# Side-chain changes in a minibinder against a Streptomyces ALF repeat-containing protein

The target was an ALF repeat-containing protein from Streptomyces.

Target sequence, possibly a single domain: MLAVLADKNSGEIVREAARKALDGTPEDMRRFLDHGLSVARLTDDRLRASRLASAGGPTVKEMAREALRGSEEDLRRFLDEGQHFARLTDYRISVTRIGGAGGPEAKAKVKAGANAGKK

Starting minibinder sequence: SFAEKVDRIFLFAVRSGNPAVEDKTLADLQKLSKDPGLSKKQREQAEEYSLALEPTIPNLKAQIALDNQ

Computed backbone of the complex, before any changes:
Amino acid sequence: MLAVLADKNSGEIVREAARKALDGTPEDMRRFLDHGLSVARLTDDRLRASRLASAGGPTVKEMAREALRGSEEDLRRFLDEGQHFARLTDYRISVTRIGGAGGPEAKAKVKAGANAGKK
Amino acid sequence: SFAEKVDRIFLFAVRSGNPAVEDKTLADLQKLSKDPGLSKKQREQAEEYSLALEPTIPNLKAQIALDNQ
């Protein structure tokens, strides 16, 4: 129980469920560790994906939506790895559109300017 | 904002620990995802949260059934 609460990667649903189990009986804590924790983790993962889809650029949004329709394994893979690829892709799209040329030499004043340079 | 509203609705449902509340919330999100009075972005946000919520309901029901044994 304390390890779950100390893990900074635990989401808000996991933490709330863990605190509730700590306020319960030893049986409540055992049930949480045996299956309630996995349910709470899945809920947190789905919430994270929905927030990424809502706040992200077009590639992040599309990949988050696909992950939400896929298996829980697909969702975990998106959260751990795919979202970073999607952000880089959206950064490239953003740089290209801001530069107006549509090419790889677009000026990058929006996101850190990977190919466009700035100074 | 609409994004904050659907996020709050999702959190309320999952925090309730009540499958009836989750079922109602899912129906509400699905209705919003098809509401022509909303923007495309808003309908997509509601759909995303409905996709997120839907699998949690059978898992919660199964957990409650095990807890009652």
């Amino acid at each position: 129980m304390l390890a779950v609460l100390a893990d900074k990667n635990s989401g808000e649903i996991v933490r709330e469920a863990a605190r509730k189990a700590l306020d319960g009986t030893p049986e409540d804590m055992r049930r949480f560790l045996d299956h309630g924790l996995s349910v709470a983790r899945l809920t947190d993962d789905r919430l994270r994906a929905s927030r990424l889809a809502s706040a992200g650029g077009p590639t992040v949004k599309e990949m988050a939506r696909e992950a939400l329709r896929g298996s829980e394994e697909d969702l975990r893979r998106f959260l751990d790895e795919g979202q970073h690829f999607a952000r880089l892709t959206d950064y490239r799209i953003s740089v290209t559109r801001i530069g107006g040329a549509g090419g790889p030499e677009a000026k990058a004043k929006v996101k850190a300017g990977a190919n466009a340079g700035k100074k | 904002s609409f994004a904050e509203k659907v996020d709050r609705i999702f959190l309320f449902a999952v925090r309730s620990g009540n499958p009836a509340v989750e079922d109602k919330t899912l129906a509400d999100l699905q209705k919003l995802s098809k509401d022509p009075g909303l923007s495309k972005k808003q309908r997509e946000q509601a759909e995303e949260y409905s996709l997120a919520l839907e699998p949690t309901i059978p898992n919660l029901k199964a957990q409650i059934a095990l807890d009652n044994q």

All structures and effects on binding were computed rather than measured, with each outcome reflecting how a structure prediction model rated the interface.

## Glu47 to Ala

The first variant replaced Glu47, in the binder's third helix, with Ala. The glutamate had formed salt bridges with target Arg65 and Arg69. The modelled interaction became weaker, leaving the starting design as the incumbent, the best design so far. Ala47 made no lasting contact, and binder Glu44 lost its hold on target Lys61 and Arg65, suggesting that the acid helped secure the helix against this basic patch.

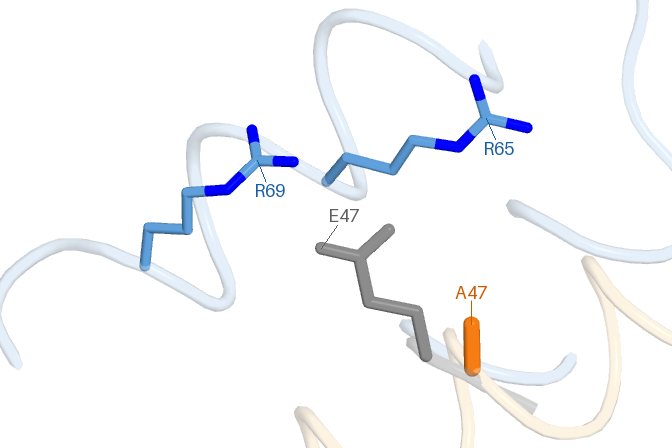
Binder Glu47 to Ala near target Arg65 and Arg69, with the old side chain gray, the new one orange and target residues blue. Here and below, any dashes link polar atoms that lie close in one sampled model; the text counts only contacts that most of the models share.

## Glu48 to Ala and Leu51 to Asp

In the same helix, Glu48 became Ala and Leu51 became Asp. Glu48 had contacted target Ser50 and Ala53 and paired with Lys61 and Arg65, while Leu51 had rested against target Leu68 and Arg69. The modelled interaction was far weaker, and the binder could not be placed reliably. Putting a charge against a nonpolar surface may have been costly, but the changes were not tested separately.

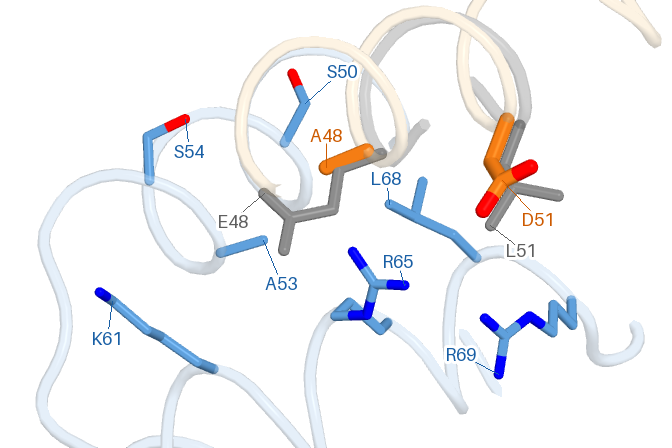
Binder Glu48 to Ala and Leu51 to Asp, with target Ser50, Lys61, Arg65, Leu68 and Arg69.

## Asp7 to Glu

Asp7, a first-helix residue salt-bridged to target Arg51, was lengthened to Glu. This weakened the modelled interaction, although Glu7 kept the bridge and added contact with target Leu47 and Arg51. The contacts did not explain the loss; the shorter acid may simply have fitted the spacing better.

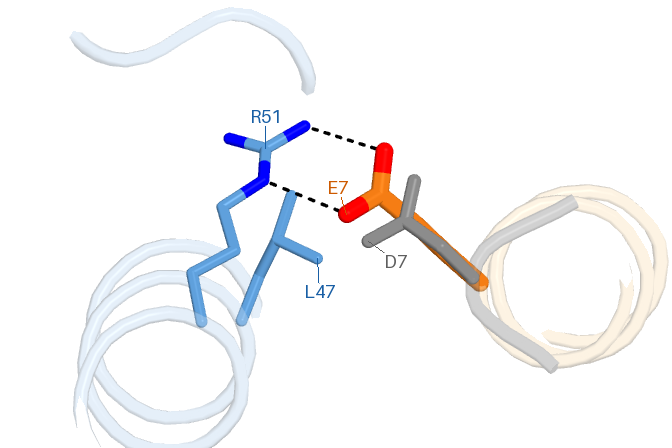
Binder Asp7 to Glu beside target Leu47 and Arg51.

## Lys41 to Glu and Pro55 to Gly

Two third-helix residues changed together, Lys41 to Glu and Pro55 to Gly. The lysine had grazed target Ser54, and the proline had lain against target Arg46. The modelled interaction grew far stronger, and both changes were carried forward.

Glu41 had no persistent partner, and Gly55 only brushed target Leu42 and Arg46. Binder Leu51, Asn59 and Gln63 gained contacts with target Arg65, Leu42 and Gly36, respectively, while binder Glu44 lost its contacts. Proline lacks the amide hydrogen needed for helical hydrogen bonding, so its removal may have let the helix settle. Glu41 could also have helped through its charge.

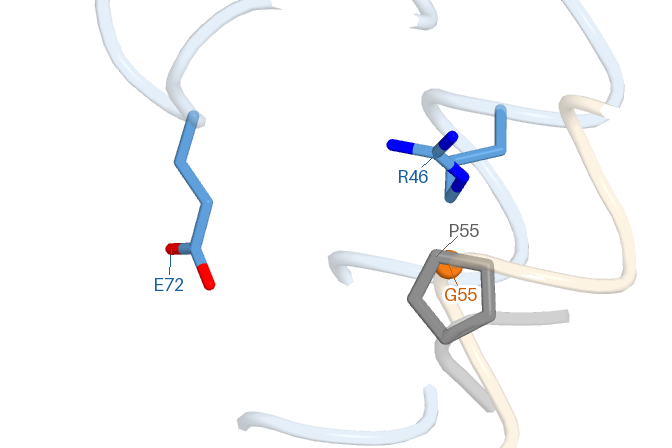
Binder Pro55 to Gly with target Arg46 and Glu72.

## Ala52 to Gln

Ala52, in the third helix, was enlarged to Gln. It had sat against target Arg46, sharing a backbone hydrogen bond with it. A far weaker modelled interaction resulted, with no dependable bound arrangement. The helix probably approached the target too closely here to admit a long side chain.

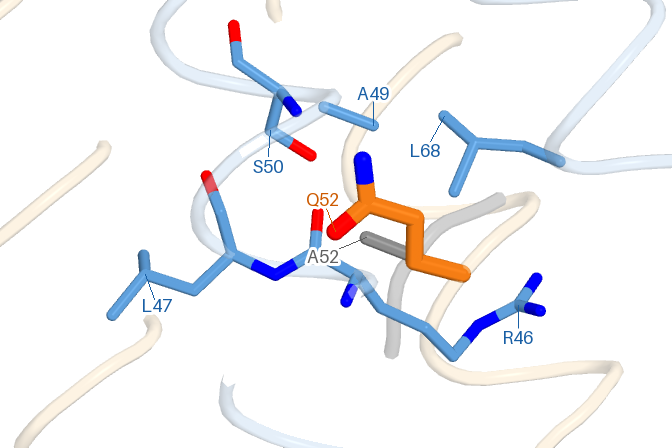
Binder Ala52 to Gln, laid onto the earlier design's pose, with target Arg46, Leu47, Ser50 and Leu68.

## Gly17 to Glu

Gly17, a binder loop residue without a regular target contact, became Glu. The modelled interaction stayed about the same, and the incumbent was kept. Glu17 did form a salt bridge with target Lys20, but exposed ion pairs compete with water, which may explain the lack of benefit.

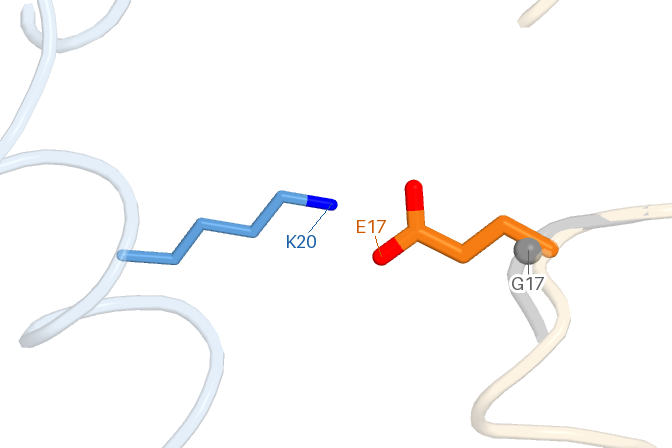
Binder Gly17 to Glu beside target Lys20.

## Leu51 to Ile and Ala52 to Val

This variant changed binder Leu51 to Ile and Ala52 to Val. Leu51 had touched target Arg65, Leu68 and Arg69, and both residues had backbone hydrogen bonds with target Arg46. The pair made the modelled interaction much weaker and left the binder's placement uncertain. Both new side chains branch close to the backbone, which could have crowded the interface or destabilized the helix.

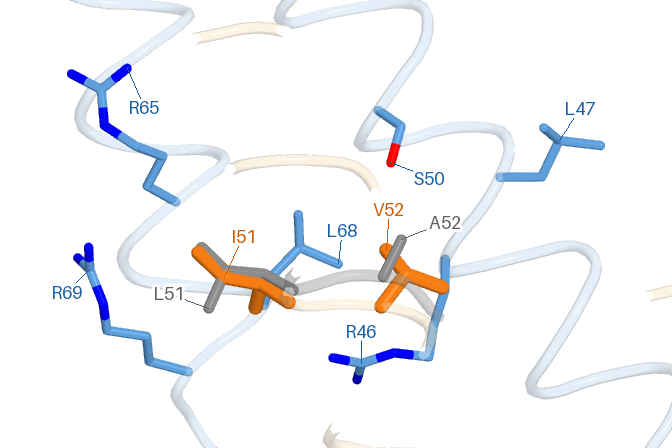
Binder Leu51 to Ile and Ala52 to Val, laid onto the earlier design's pose, with target Arg46, Arg65, Leu68 and Arg69.

## Glu48 to Phe

Binder Glu48 was next replaced with Phe. In the incumbent it had contacted target Ala53, with a salt bridge to Arg65 and a backbone hydrogen bond to Ser50. The modelled interaction strengthened, and this variant became the incumbent.

Phe48 kept the hydrogen bond and lay against target Ser50, Ala53, Lys61 and Arg65, while binder Glu47 regained a bridge to Arg65. Lysine and arginine have long hydrocarbon stems, and this site apparently rewarded covering them more than matching their charge.

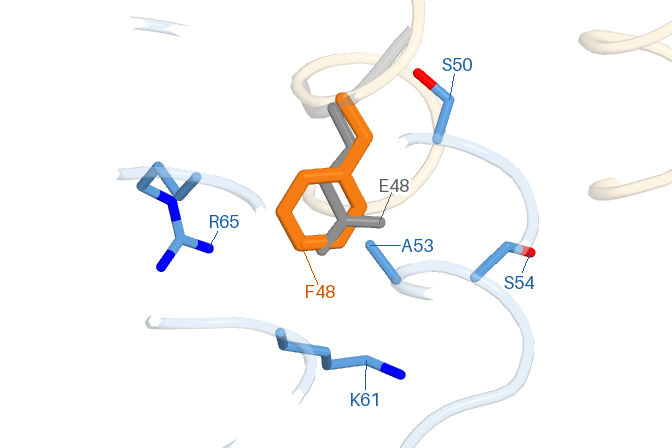
Binder Glu48 to Phe among target Ser50, Ala53, Ser54, Lys61 and Arg65.

## Gln45 to His

Third-helix Gln45, which had lightly touched target Ser54, was exchanged for His. The modelled interaction came out weaker. His45 sat more fully against Ser54, and binder Arg15 and Tyr49 added contact with target Glu16 and Leu47, respectively, so the contacts offered no clear reason.

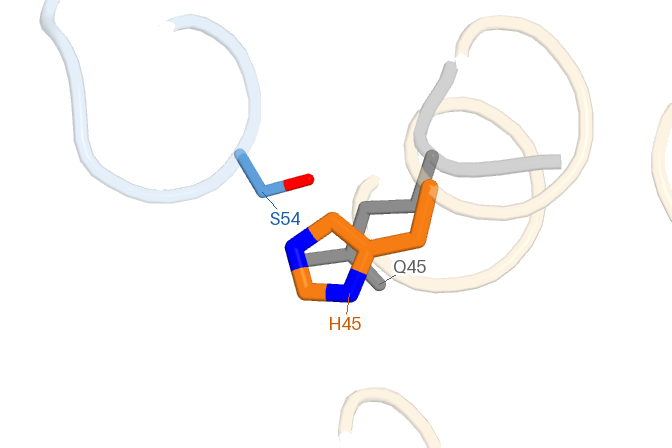
Binder Gln45 to His beside target Ser54.

## Asp7 to Tyr and Ala52 to Tyr

Tyrosine replaced both binder Asp7, the partner of target Arg51, and binder Ala52, which adjoined target Arg46. The modelled interaction weakened sharply, and no trustworthy complex emerged. Crowding at position 52 would fit the Gln and Val variants, although losing the acid at position 7 could also have contributed.

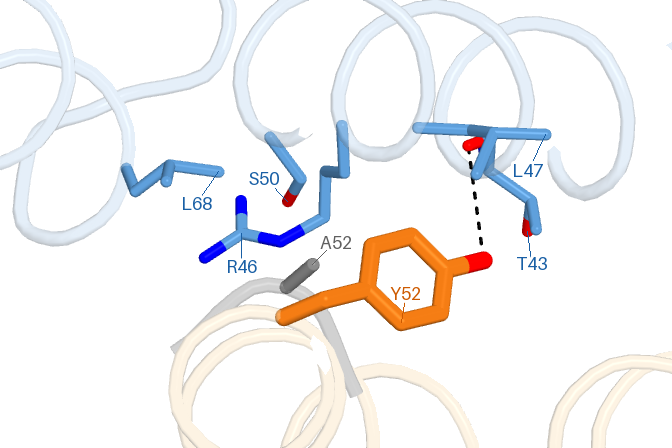
Binder Ala52 to Tyr with target Thr43, Arg46, Leu47, Ser50 and Leu68.

## Phe48 to Ala

Binder Phe48, which had covered target Ser50, Ala53, Lys61 and Arg65, was trimmed to Ala. The result was a weaker modelled interaction. Ala48 only skimmed target Ser50, Ala53 and Leu68, and binder Glu47 lost its bridge to target Arg65. A methyl group was presumably too small to fill the site.

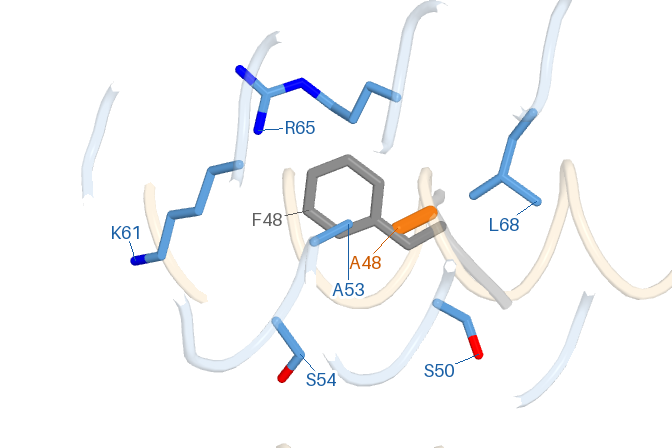
Binder Phe48 to Ala with target Ser50, Ala53, Lys61, Arg65 and Leu68.

## Leu51 to Val and Leu66 to Glu

Binder Leu51, lying against target Leu68 and Arg69, became Val, while Leu66, meeting target His35 near the third helix's end, became Glu. Together they left the modelled interaction far weaker. Val51 still reached Leu68 and Arg69, but Glu66 scarcely met His35, and binder positions 51 and 52 lost their backbone hydrogen bonds with target Arg46. Reduced nonpolar contact at either site could have been responsible.

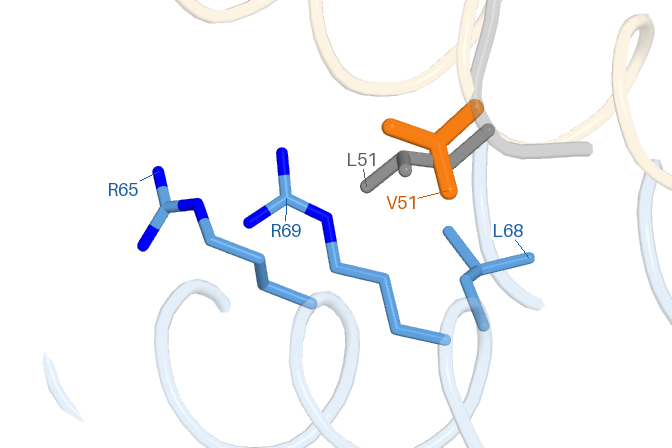
Binder Leu51 to Val beside target Arg65, Leu68 and Arg69.

## Phe48 to Gly

Changing binder Phe48 to Gly removed the entire side chain that had met target Ser50, Ala53, Lys61 and Arg65. The modelled interaction became much weaker. Gly48 made only marginal contact with target Ser50 and Leu68. The loss exceeded that with Ala, plausibly because glycine covers even less surface and favors helices less.

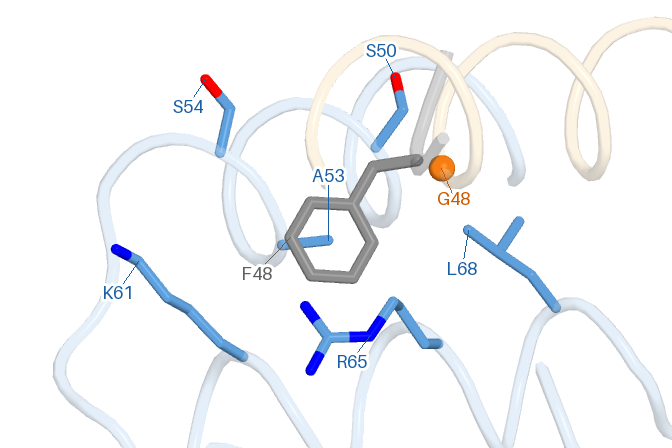
Binder Phe48 to Gly with target Ser50, Ala53, Lys61, Arg65 and Leu68.

## Asp7 to Tyr

Binder Asp7, still paired with target Arg51, was now changed to Tyr alone. This greatly weakened the modelled interaction. Tyr7 hydrogen-bonded to target Glu12 and leaned on Leu47 and Arg51, but the salt bridge was gone, and binder Asn59 and Gln63 lost contacts. Together with the Glu variant, this suggested that both charge and compactness mattered. Because the binder could still be placed, Tyr52 had probably caused the uncertain placement of the double variant.

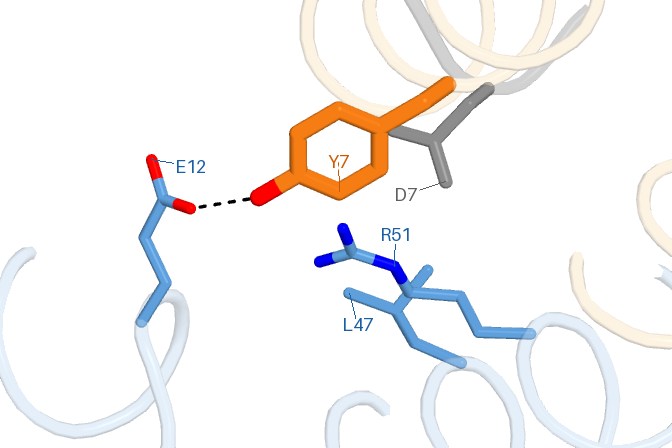
Binder Asp7 to Tyr with target Glu12, Leu47 and Arg51.

## Pro58 to Ala

Pro58, a third-helix residue with no sustained target contact, became Ala. The modelled interaction got stronger, and the change joined the incumbent.

Ala58 also stayed clear of the target, but its neighbors engaged differently. Binder Thr56 and Asn59 gained hydrogen bonds to target Thr43 and Arg46, respectively, and binder Leu60 reached target Val39. Meanwhile, binder Leu51 and Ala52 gave up their backbone bonds with Arg46. The benefit was probably indirect, arising from a more regular helix.

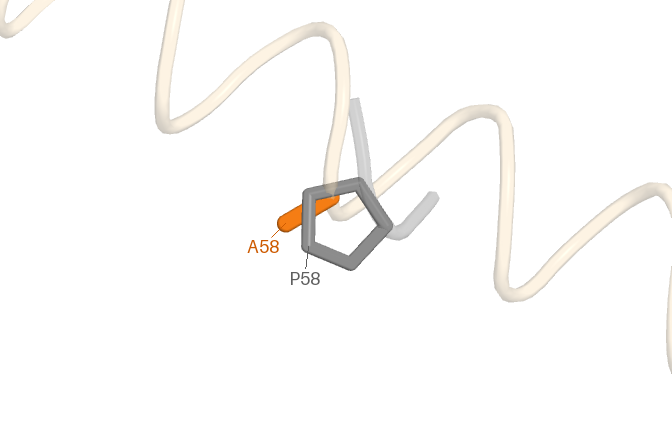
Binder Pro58 to Ala, with no target residue near enough to be drawn.

## Tyr49 to Phe

Tyr49, resting on target Ser50 from the third helix, was changed to Phe. The modelled interaction was essentially unchanged, so Tyr was retained. Phe49 held the same contact, implying that the hydroxyl group contributed little.

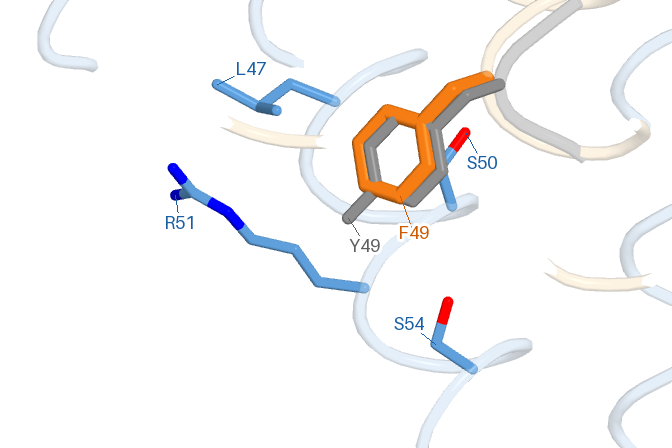
Binder Tyr49 to Phe with target Leu47, Ser50, Arg51 and Ser54.

## Gly55 to Gln

Binder Gly55, in faint contact with target Arg46, became Gln. The modelled interaction held level, and the incumbent stood. Gln55 lay against Arg46, while binder Thr56 lost its hydrogen bond to target Thr43. These effects may have cancelled, and glycine itself appeared unnecessary here.

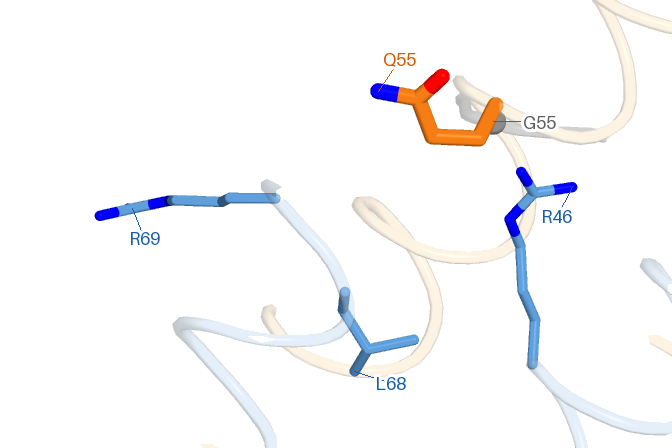
Binder Gly55 to Gln near target Arg46, Leu68 and Arg69.

## Gly55 to Ala and Asn59 to Asp

Binder Gly55, at the edge of target Arg46, became Ala, and binder Asn59 became Asp. The asparagine had touched target Val39 and hydrogen-bonded to Arg46 and Glu72. There was little difference in the modelled interaction, and neither change was kept. Ala55 contacted Arg46 and Asp59 formed a salt bridge with it, but losing the hydrogen bonds to target Glu72 and Thr43 may have offset these gains.

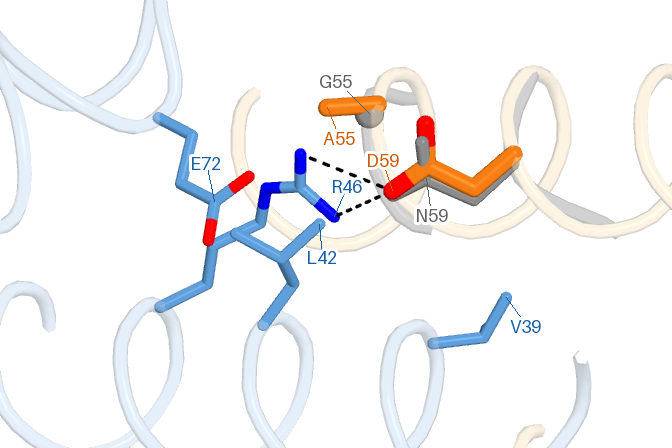
Binder Gly55 to Ala and Asn59 to Asp with target Val39, Leu42, Arg46 and Glu72.

## Leu11 to Tyr

First-helix Leu11, which had loosely bordered target Glu12, Ile13, Leu47 and Arg51, was replaced with Tyr. The modelled interaction remained about as strong, and the incumbent stayed. Tyr11 settled against Glu12 and Ile13. Binder Arg8 took over from Arg15 in pairing with target Glu12 but approached the like-charged target Arg51, possibly cancelling any benefit.

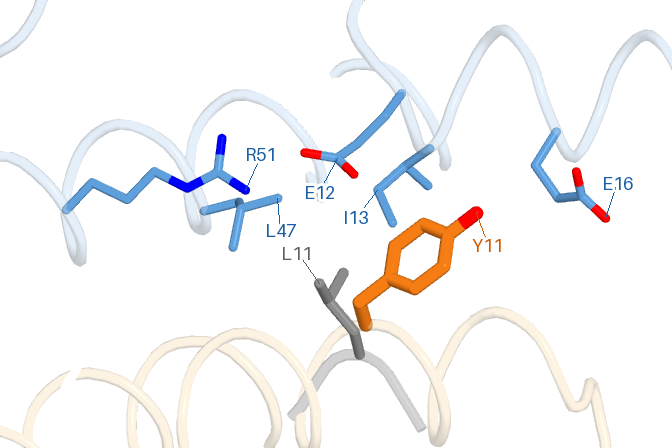
Binder Leu11 to Tyr with target Glu12, Ile13, Glu16, Leu47 and Arg51.

## The resulting design

The best design combined Lys41 to Glu, Glu48 to Phe, Pro55 to Gly and Pro58 to Ala. Its modelled interaction was far stronger than that of the starting design, and its interface was predicted with confidence.

Final sequence: SFAEKVDRIFLFAVRSGNPAVEDKTLADLQKLSKDPGLSKEQREQAEFYSLALEGTIANLKAQIALDNQ

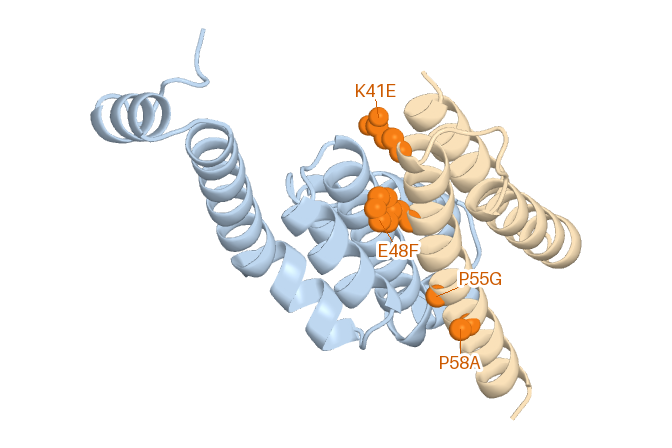
The final complex, with the target pale blue, the binder pale orange and side chains that differ from the start as orange spheres.

## What the predictions favored

The predictions favored a long third helix with its prolines at 55 and 58 replaced. At its center, they preferred an acid at 47 for target Arg65 and Arg69, and an aromatic ring at 48 across target Ser50, Ala53, Lys61 and Arg65. Alongside these sat a small Ala52 against target Arg46 and Leu51 against target Leu68 and Arg69, although position 51 was only ever changed with another.

Further along, binder Thr56 and Asn59 supplied hydrogen bonds, Leu60 and Leu66 met target Val39 and His35, and binder Asp67 paired with target Arg31. In the first helix, a short acid at 7 best suited target Arg51. Binder Phe10 and Val14 covered target Thr43, and binder Arg15 paired with target Glu12 and Glu16, though these three were never varied.

Binder positions 11, 17, 49, 55 and 59 tolerated alternatives without further gain. The predictions argued against enlarging Asp7 or Ala52, shrinking Phe48, removing the charge of Glu47, placing His at 45 and, less certainly, replacing Leu51 or Leu66.